# Substitutions in a nanobody against a short subunit dehydrogenase

The starting design is a 118-residue nanobody directed at a short subunit dehydrogenase from Pseudonocardiaceae.

Target sequence: MATRELSFDGAVVLVTGGARGVGAGIASVFREYGAEVVVCGRTPPDGAGPDFVRCDVRDPESIAVMMEQVLDRHQRLDVVVNNAGGAPYADAAEASPRFHDKVVQLNLLAPLHVAQQANAVMQHQKTGGSIVMVAA

Starting nanobody: QVQLQESGGGLVQAGGSLRLSCAASGYTFGIVVTGWYRQAPGKEREFVAAIYSDGNTIYADSVKGRFTISRDNAKNTVYLQMNSLKPEDTAVYYCAARVYSGGFRRYWGQGTQVTVSS

A model of the two together, with the target as the first chain:
């Protein structure tokens, strides 16, 4: 008797920062449940497969180019996991203003930029979609 | 199922302006995003600007502040207003639309030449 509780068969999942660390774990779980997973980052890891797409998520142009690659390859987008982010905070008294700007760009603005473009794509699909935010 | 017709290209002096038009016909209800790309001789095609069906706009860094993308829904036409043109803006400009109809497909126009002389 086979019981199916959760399946992402046929789903296309994008995990930002999904080539390493927590993101790679998230990507692995989605693949285990049958999803086609695309991961992105600024730098491909050694041995990066065809499911890696170069993207600087702080840059809306880079996000747009990445979205076109996902849609060219997979013809749909069902889940976006906003995972890119992190960087340990230095002691605030020692951190530069440029460091603080970069942290805000990566952890606050980038997920918004990704979500805006993903939502525009998903609204045209009749299946809808989900946008997941990973808090760090 | 979507046809795109570009117009408005031409020769202009540096510092000048041009407005490109991209008129869409056919299955326009499914258009998710319309954008402009350009290709200079000997270079790869590069992204310039895009406008999504919800009005959100994206620009390449090289054109921010000089180019403006807009849409007239009544005419199914997307415009690229190009101001403060530079010789490095010389290229063939292509309109492209991403369309959803049981899947996502991209359609291209034929291109329009923009030449900026010094």
């Amino acid at each position: 008797m086979a019981t199916r509780e959760l399946s992402f068969d046929g789903a296309v999942v994008l995990v930002t920062g999904g080539a390493r660390g927590v993101g790679a774990g998230i990507a692995s779980v989605f693949r285990e449940y049958g999803a086609e997973v695309v991961v992105c980052g600024r730098t491909p890891p050694d041995g990066a497969g065809p499911d890696f797409v170069r993207c600087d998520v702080r840059d809306p142009e880079s996000i747009a180019v990445m979205m076109e690659q996902v849609l060219d390859r997979h013809q749909r987008l069902d889940v976006v996991v906003n995972n890119a982010g992190g960087a340990p905070y230095a002691d605030a008294a020692e951190a530069s203003p440029r460091f603080h700007d970069k942290v805000v760009q990566l952890n606050l603005l980038a997920p918004l930029h990704v979500a805006q473009q993903a939502n525009a794509v998903m609204q045209h699909q009749k299946t809808g979609g989900s946008i997941v935010m990973v808090a760090a | 199922q979507v046809q795109l017709q570009e117009s408005g290209g031409g020769l202009v002096q540096a510092g000048g302006s041009l407005r490109l038009s991209c008129a869409a016909s056919g299955y326009t209800f499914g258009i998710v995003v319309t954008g402009w790309y350009r290709q200079a001789p000997g270079k790869e095609r590069e992204f310039v600007a895009a406008i999504y069906s919800d009005g959100n706009t994206i620009y390449a860094d090289s054109v921010k502040g000089r180019f403006t993308i807009s849409r007239d829904n009544a005419k199914n036409t997307v415009y690229l207003q190009m101001n403060s043109l530079k010789p490095e803006d010389t290229a063939v400009y292509y309109c492209a639309a991403r369309v959803y109809s049981g899947g996502f497909r991209r359609y291209w126009g034929q291109g329009t030449q923009v030449t900026v002389s010094s």

Numbering is sequential along each chain, not by an antibody scheme. All structures and binding outcomes are model predictions rather than measurements.

The nanobody lies across two target helices and the loops after them. In CDR3, R98 and R106 form salt bridges with target E68 and D72, while Y100 and F104 cover a neighbouring patch around target L71 and Q125. CDR1 meets target V121 and H124, CDR2 reaches P60, Q117 and A120, and the framework rests on E61.

Each trial is compared with the template, the best design so far, and its substitutions carry forward only if it ranks higher.

## Trial 1: S53->K and I58->T

This pair ranks far lower, with no reliable binding pose. In CDR2, S53 grazes target H124, and I58 lies against target P60, E61 and Q117. Lysine may crowd the first site and threonine offers less nonpolar surface at the second, but their effects cannot be separated.

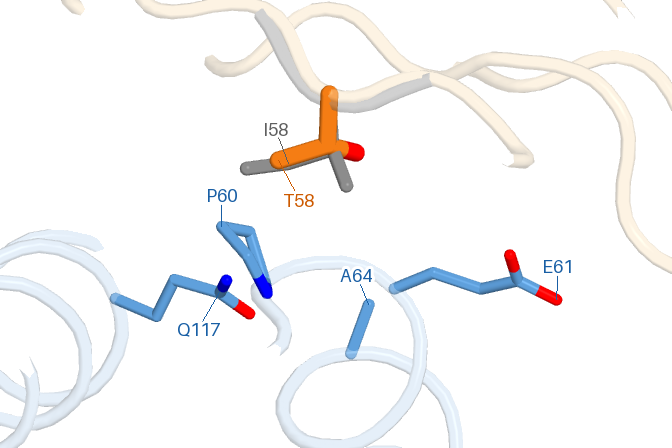
I58->T laid onto the template's pose near target P60, E61, A64 and Q117, with the old side chain gray, the new one orange and the target blue. Throughout, dashed lines are the polar contacts of just the one model drawn; a bond that most other predictions lack is treated as absent in the text.

## Trial 2: Y52->Q

Y52->Q is expected to hurt badly, leaving the placement uncertain. The CDR2 tyrosine hydrogen-bonds to target Q117 and presses against Q117 and A120. Glutamine can also hydrogen-bond, so the missing ring is a plausible cause.

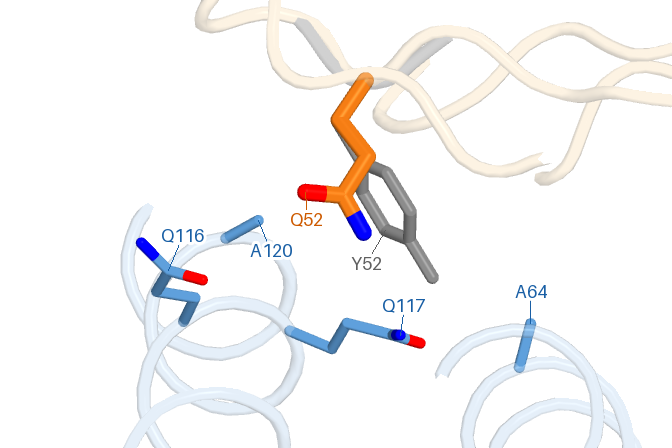
Y52->Q on the template's pose, with target A64, Q116, Q117 and A120.

## Trial 3: R98->N

A large predicted loss follows R98->N, and no convincing complex forms. The arginine pairs with target E68 and D72 and leans on L71. Short, neutral asparagine probably lacks both the reach and the charge for this acidic patch.

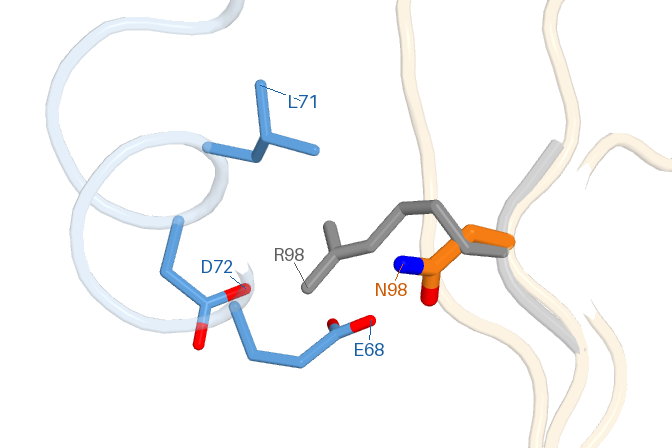
R98->N on the template's pose, with target E68, L71 and D72.

## Trial 4: S53->H and R106->N

Together these are predicted to diminish binding sharply, and the model cannot settle on a pose. Asparagine gives up the charge that links R106 to target E68 and D72, while histidine adds bulk beside target H124. Either could be responsible.

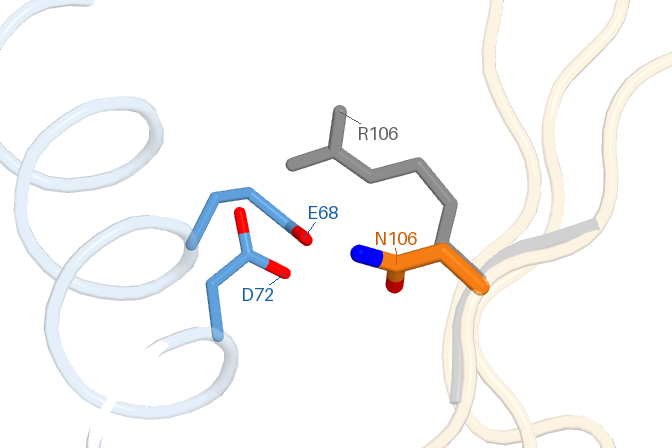
R106->N on the template's pose, with target E68 and D72.

## Trial 5: S53->T

With S53->T the nanobody is far less likely to bind, by the model, and has no dependable pose. Threonine keeps the hydroxyl and adds only a methyl. Serine's light contact with target H124 does not explain so large a drop, though space may be tight.

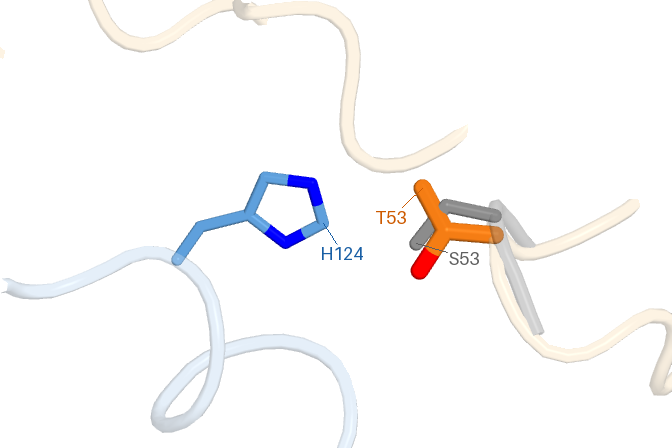
S53->T on the template's pose, with target H124.

## Trial 6: I31->V

I31->V ranks much lower, without a clear placement. This CDR1 residue hydrogen-bonds to target H124 through its backbone, which valine shares, so the contacts leave the result unexplained.

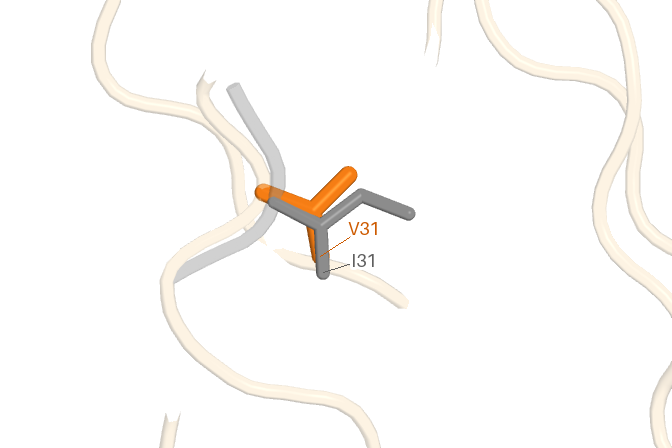
I31->V on the template's pose, with no target residue close enough to draw.

## Trial 7: G103->L

G103->L brings a steep predicted loss and an unresolved pose. The glycine only brushes target Q75, but it may allow a CDR3 turn that leucine would strain.

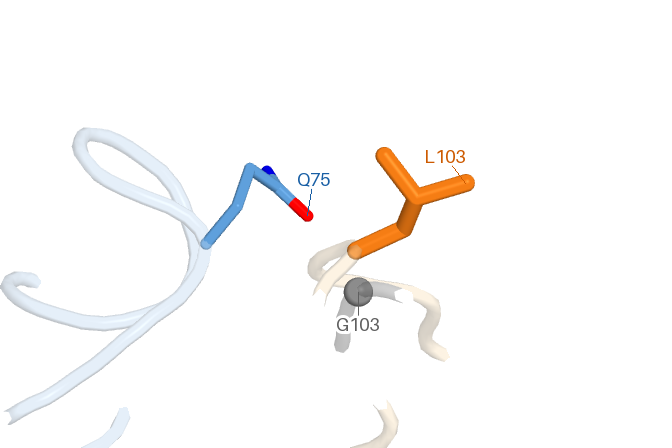
G103->L on the template's pose, with target Q75.

## Trial 8: F104->R

F104->R is expected to hurt greatly, and the model finds no trustworthy pose. The phenylalanine nestles among target L71, Q75, R76, V121 and Q125, with a backbone hydrogen bond to Q75. A positive charge probably suits neither the nonpolar L71 and V121 nor the like-charged R76.

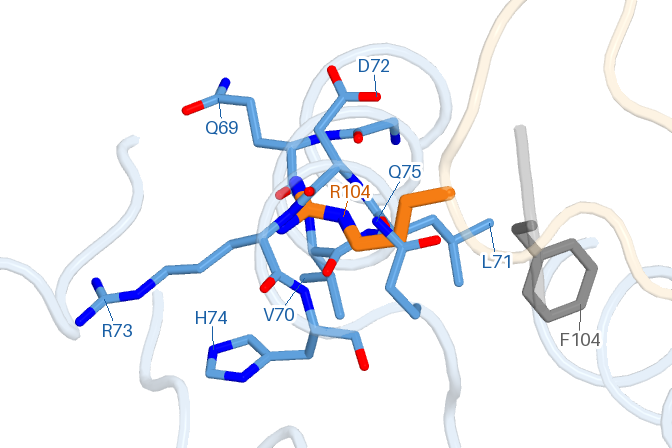
F104->R on the template's pose, with the target stretch from E68 to Q75.

## Trial 9: Y100->F

Y100->F is predicted to diminish binding severely, leaving the docking in doubt. The tyrosine rests against target H124 and Q125. Phenylalanine keeps the ring, which points to a role for the hydroxyl, although the template shows no hydrogen bond from it to the target.

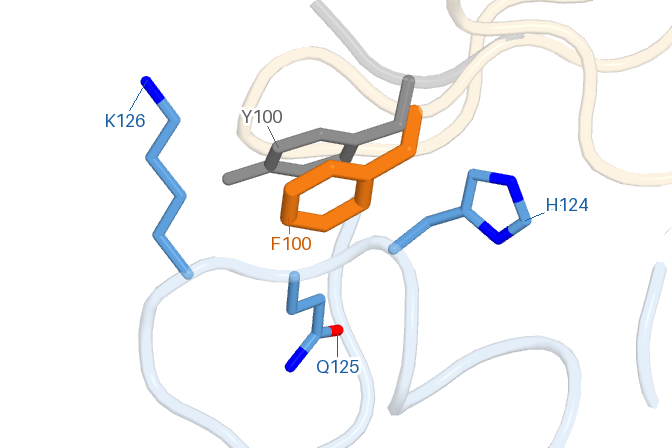
Y100->F on the template's pose, with target H124, Q125 and K126.

## Trial 10: S101->D

S101->D is a large predicted gain and becomes the template. Neither serine nor aspartate holds a lasting target contact at this CDR3 position, so the effect appears indirect. Elsewhere, binder N56 now meets target Q116, and binder F104 reaches H124. Binder D61 loses its backbone hydrogen bond to target E61 but also its close approach to the like-charged target D59. The aspartate may steady CDR3 and favor this adjusted seating.

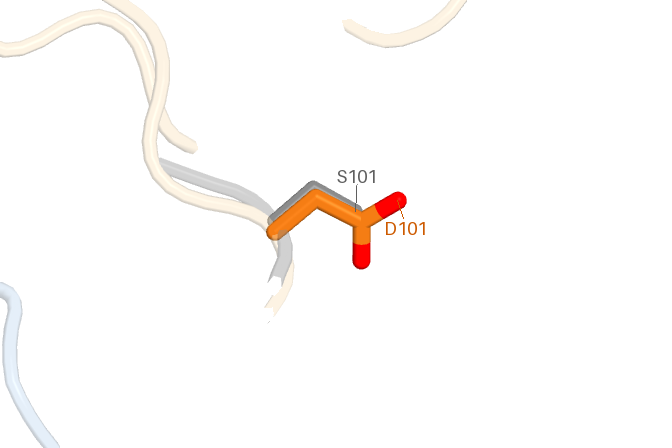
S101->D, with no target residue close enough to draw.

## Trial 11: R106->L

R106->L ranks far below the new template and yields no credible pose. The arginine lies along target E68 and forms salt bridges with E68 and D72. Leucine cannot pair with these carboxylates, which suggests that the charge matters even with R98 present.

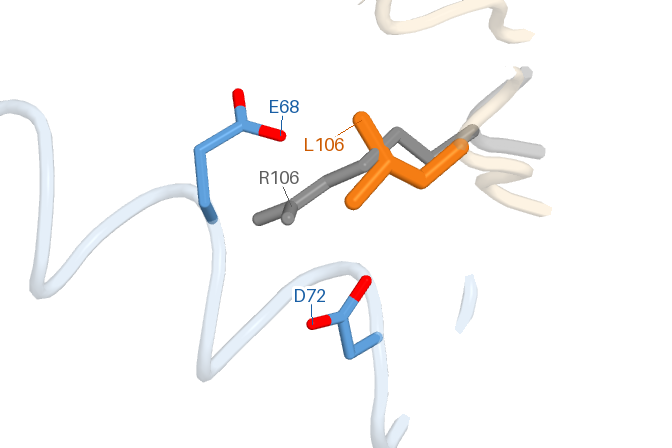
R106->L on the template's pose, with target E68 and D72.

## Trial 12: D54->N

D54->N is expected to hurt. Both side chains make only glancing contact with target Q116 and A120, so the local contacts offer no explanation. Farther off, binder D61 regains its backbone hydrogen bond to target E61 and moves back near target D59, possibly restoring some repulsion.

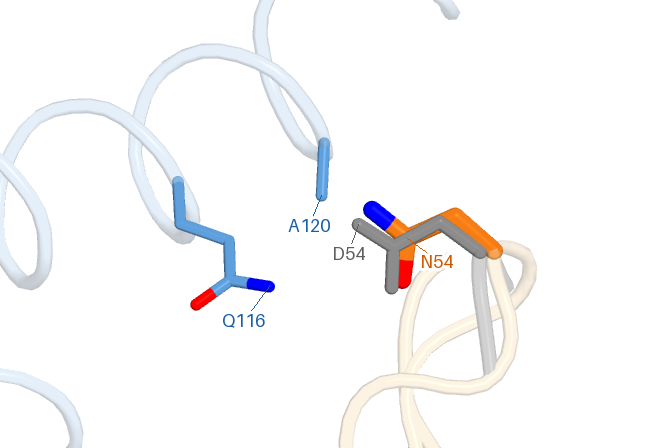
D54->N, with target Q116 and A120.

## Trial 13: V33->R

By the model, V33->R makes binding much less likely. The CDR1 valine scarcely reaches target E68, whereas arginine lies against it and forms a salt bridge with D72. The pose changes, however, so the new ion pair may come at the expense of the overall fit.

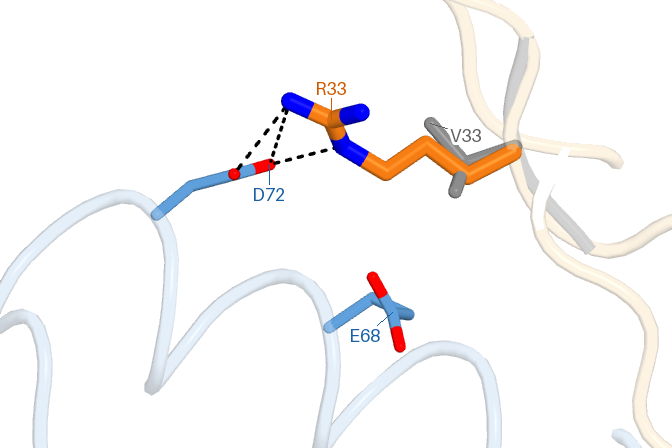
V33->R with the old binder laid onto the new pose, showing target E68 and D72.

## Trial 14: G30->N and F104->L

This combination is predicted to boost binding and becomes the template. Binder position 30 only skims target H124, before and after. L104 keeps contact with target L71, Q75 and Q125 and the backbone-to-backbone hydrogen bond with Q75. It gives up R76, V121, H124 and a further backbone hydrogen bond to Q75, while binder D61 recovers its bond to target E61. A smaller nonpolar side chain thus seems sufficient at 104, but neither substitution can be credited alone.

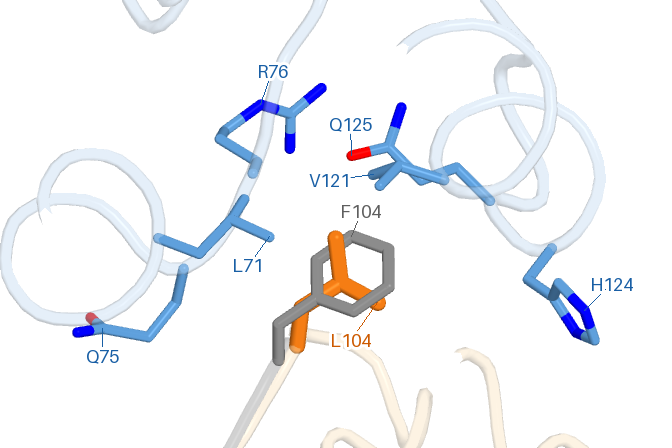
F104->L, with target L71, Q75, R76, V121, H124 and Q125.

## Trial 15: Y52->I and I58->S

The pair produces a heavy predicted loss, with no well-defined complex. Isoleucine cannot reproduce the tyrosine's hydrogen bond to target Q117, and serine offers little to cover target P60 and E61 as I58 does. Both may contribute.

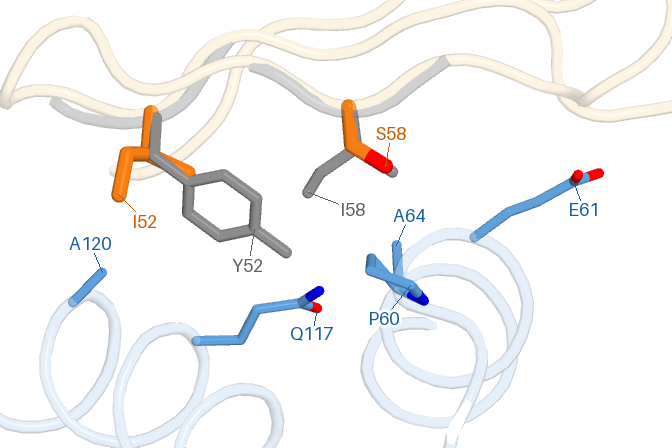
Y52->I and I58->S on the template's pose, with target P60, E61, A64, Q117 and A120.

## Trial 16: Y52->D and S53->N

These substitutions rank far lower, and the placement becomes unreliable. Aspartate removes the ring that covers target Q117 and A120. In the current template S53 hydrogen-bonds to target H124, a geometry that the longer asparagine may not match.

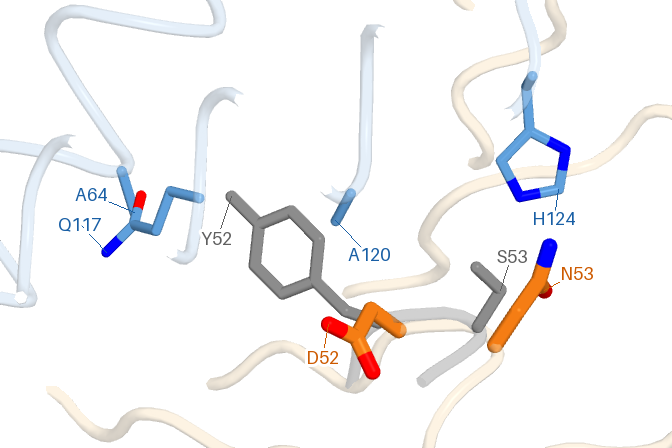
Y52->D and S53->N on the template's pose, with target A64, Q117, A120 and H124.

## Trial 17: S53->G and G103->Y

This variant is expected to hurt substantially. Glycine loses the serine's hydrogen bond to target H124, and Y103 finds no stable partner where G103 grazed target Q75. Packing is also lost between binder Y52 and target Q117, binder I58 and target E61, and binder R98 and target D72. The interface seems to loosen broadly, though the cause could be either substitution.

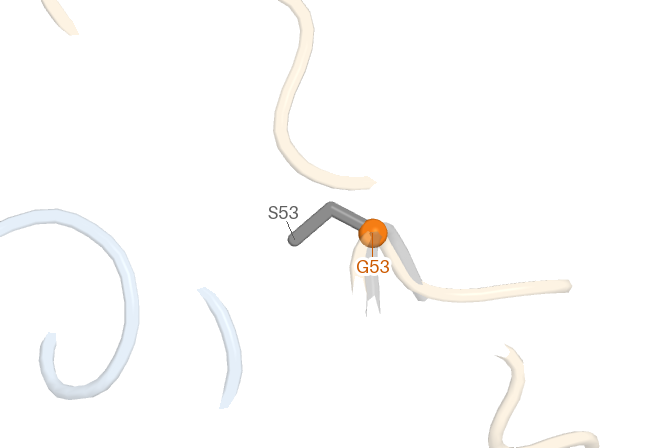
S53->G with the old binder laid onto the new pose, and no target residue close enough to draw.

## Trial 18: Y52->K

Y52->K is predicted to diminish binding strongly, with no secure pose. Lysine can donate a hydrogen bond, but its flexible chain is probably a poor replacement for a flat ring against target Q117 and A120.

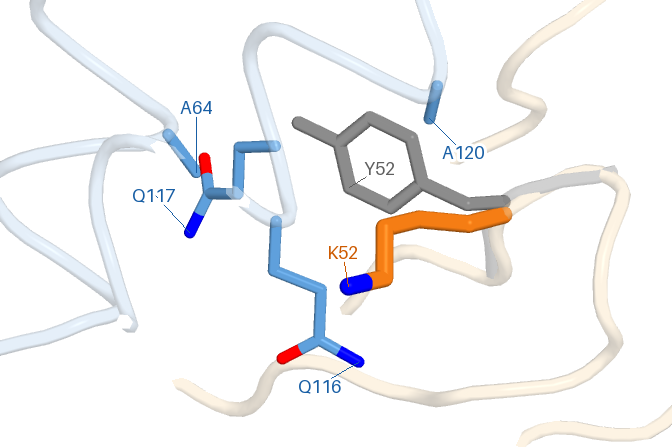
Y52->K on the template's pose, with target A64, Q116, Q117 and A120.

## The final design

The best design is that of trial 14, carrying G30->N, S101->D and F104->L. It ranks far above the start, and its predicted interface is confident.

Final nanobody: QVQLQESGGGLVQAGGSLRLSCAASGYTFNIVVTGWYRQAPGKEREFVAAIYSDGNTIYADSVKGRFTISRDNAKNTVYLQMNSLKPEDTAVYYCAARVYDGGLRRYWGQGTQVTVSS

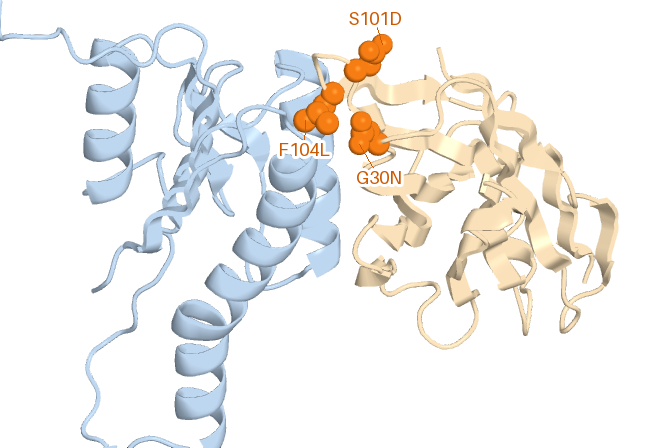
The whole final complex, with the target pale blue, the binder pale orange and the side chains that differ from the start as orange spheres.

## What this target wants from a binder

The predictions favor long, positive side chains at binder positions 98 and 106, facing target E68 and D72. They favor tyrosine at 52, combining a ring and a hydrogen bond at target Q117, and at 100, which in the final design packs along target H124 to K126 and hydrogen-bonds to the K126 backbone. Position 104 suits a nonpolar side chain against target L71, with its backbone bonded to Q75. Serine is preferred at 53, beside target H124. Isoleucine at 58 covers target P60 and E61, though it is never varied alone.

Away from the main contacts, the model prefers aspartate at binder positions 101 and 54, isoleucine at 31 and glycine at 103. It disfavors neutralizing either interface arginine, placing arginine at 33 or 104, and replacing the tyrosine at 52 or 100. Even conservative substitutions call for care, since a single methyl or hydroxyl can cost the predicted pose.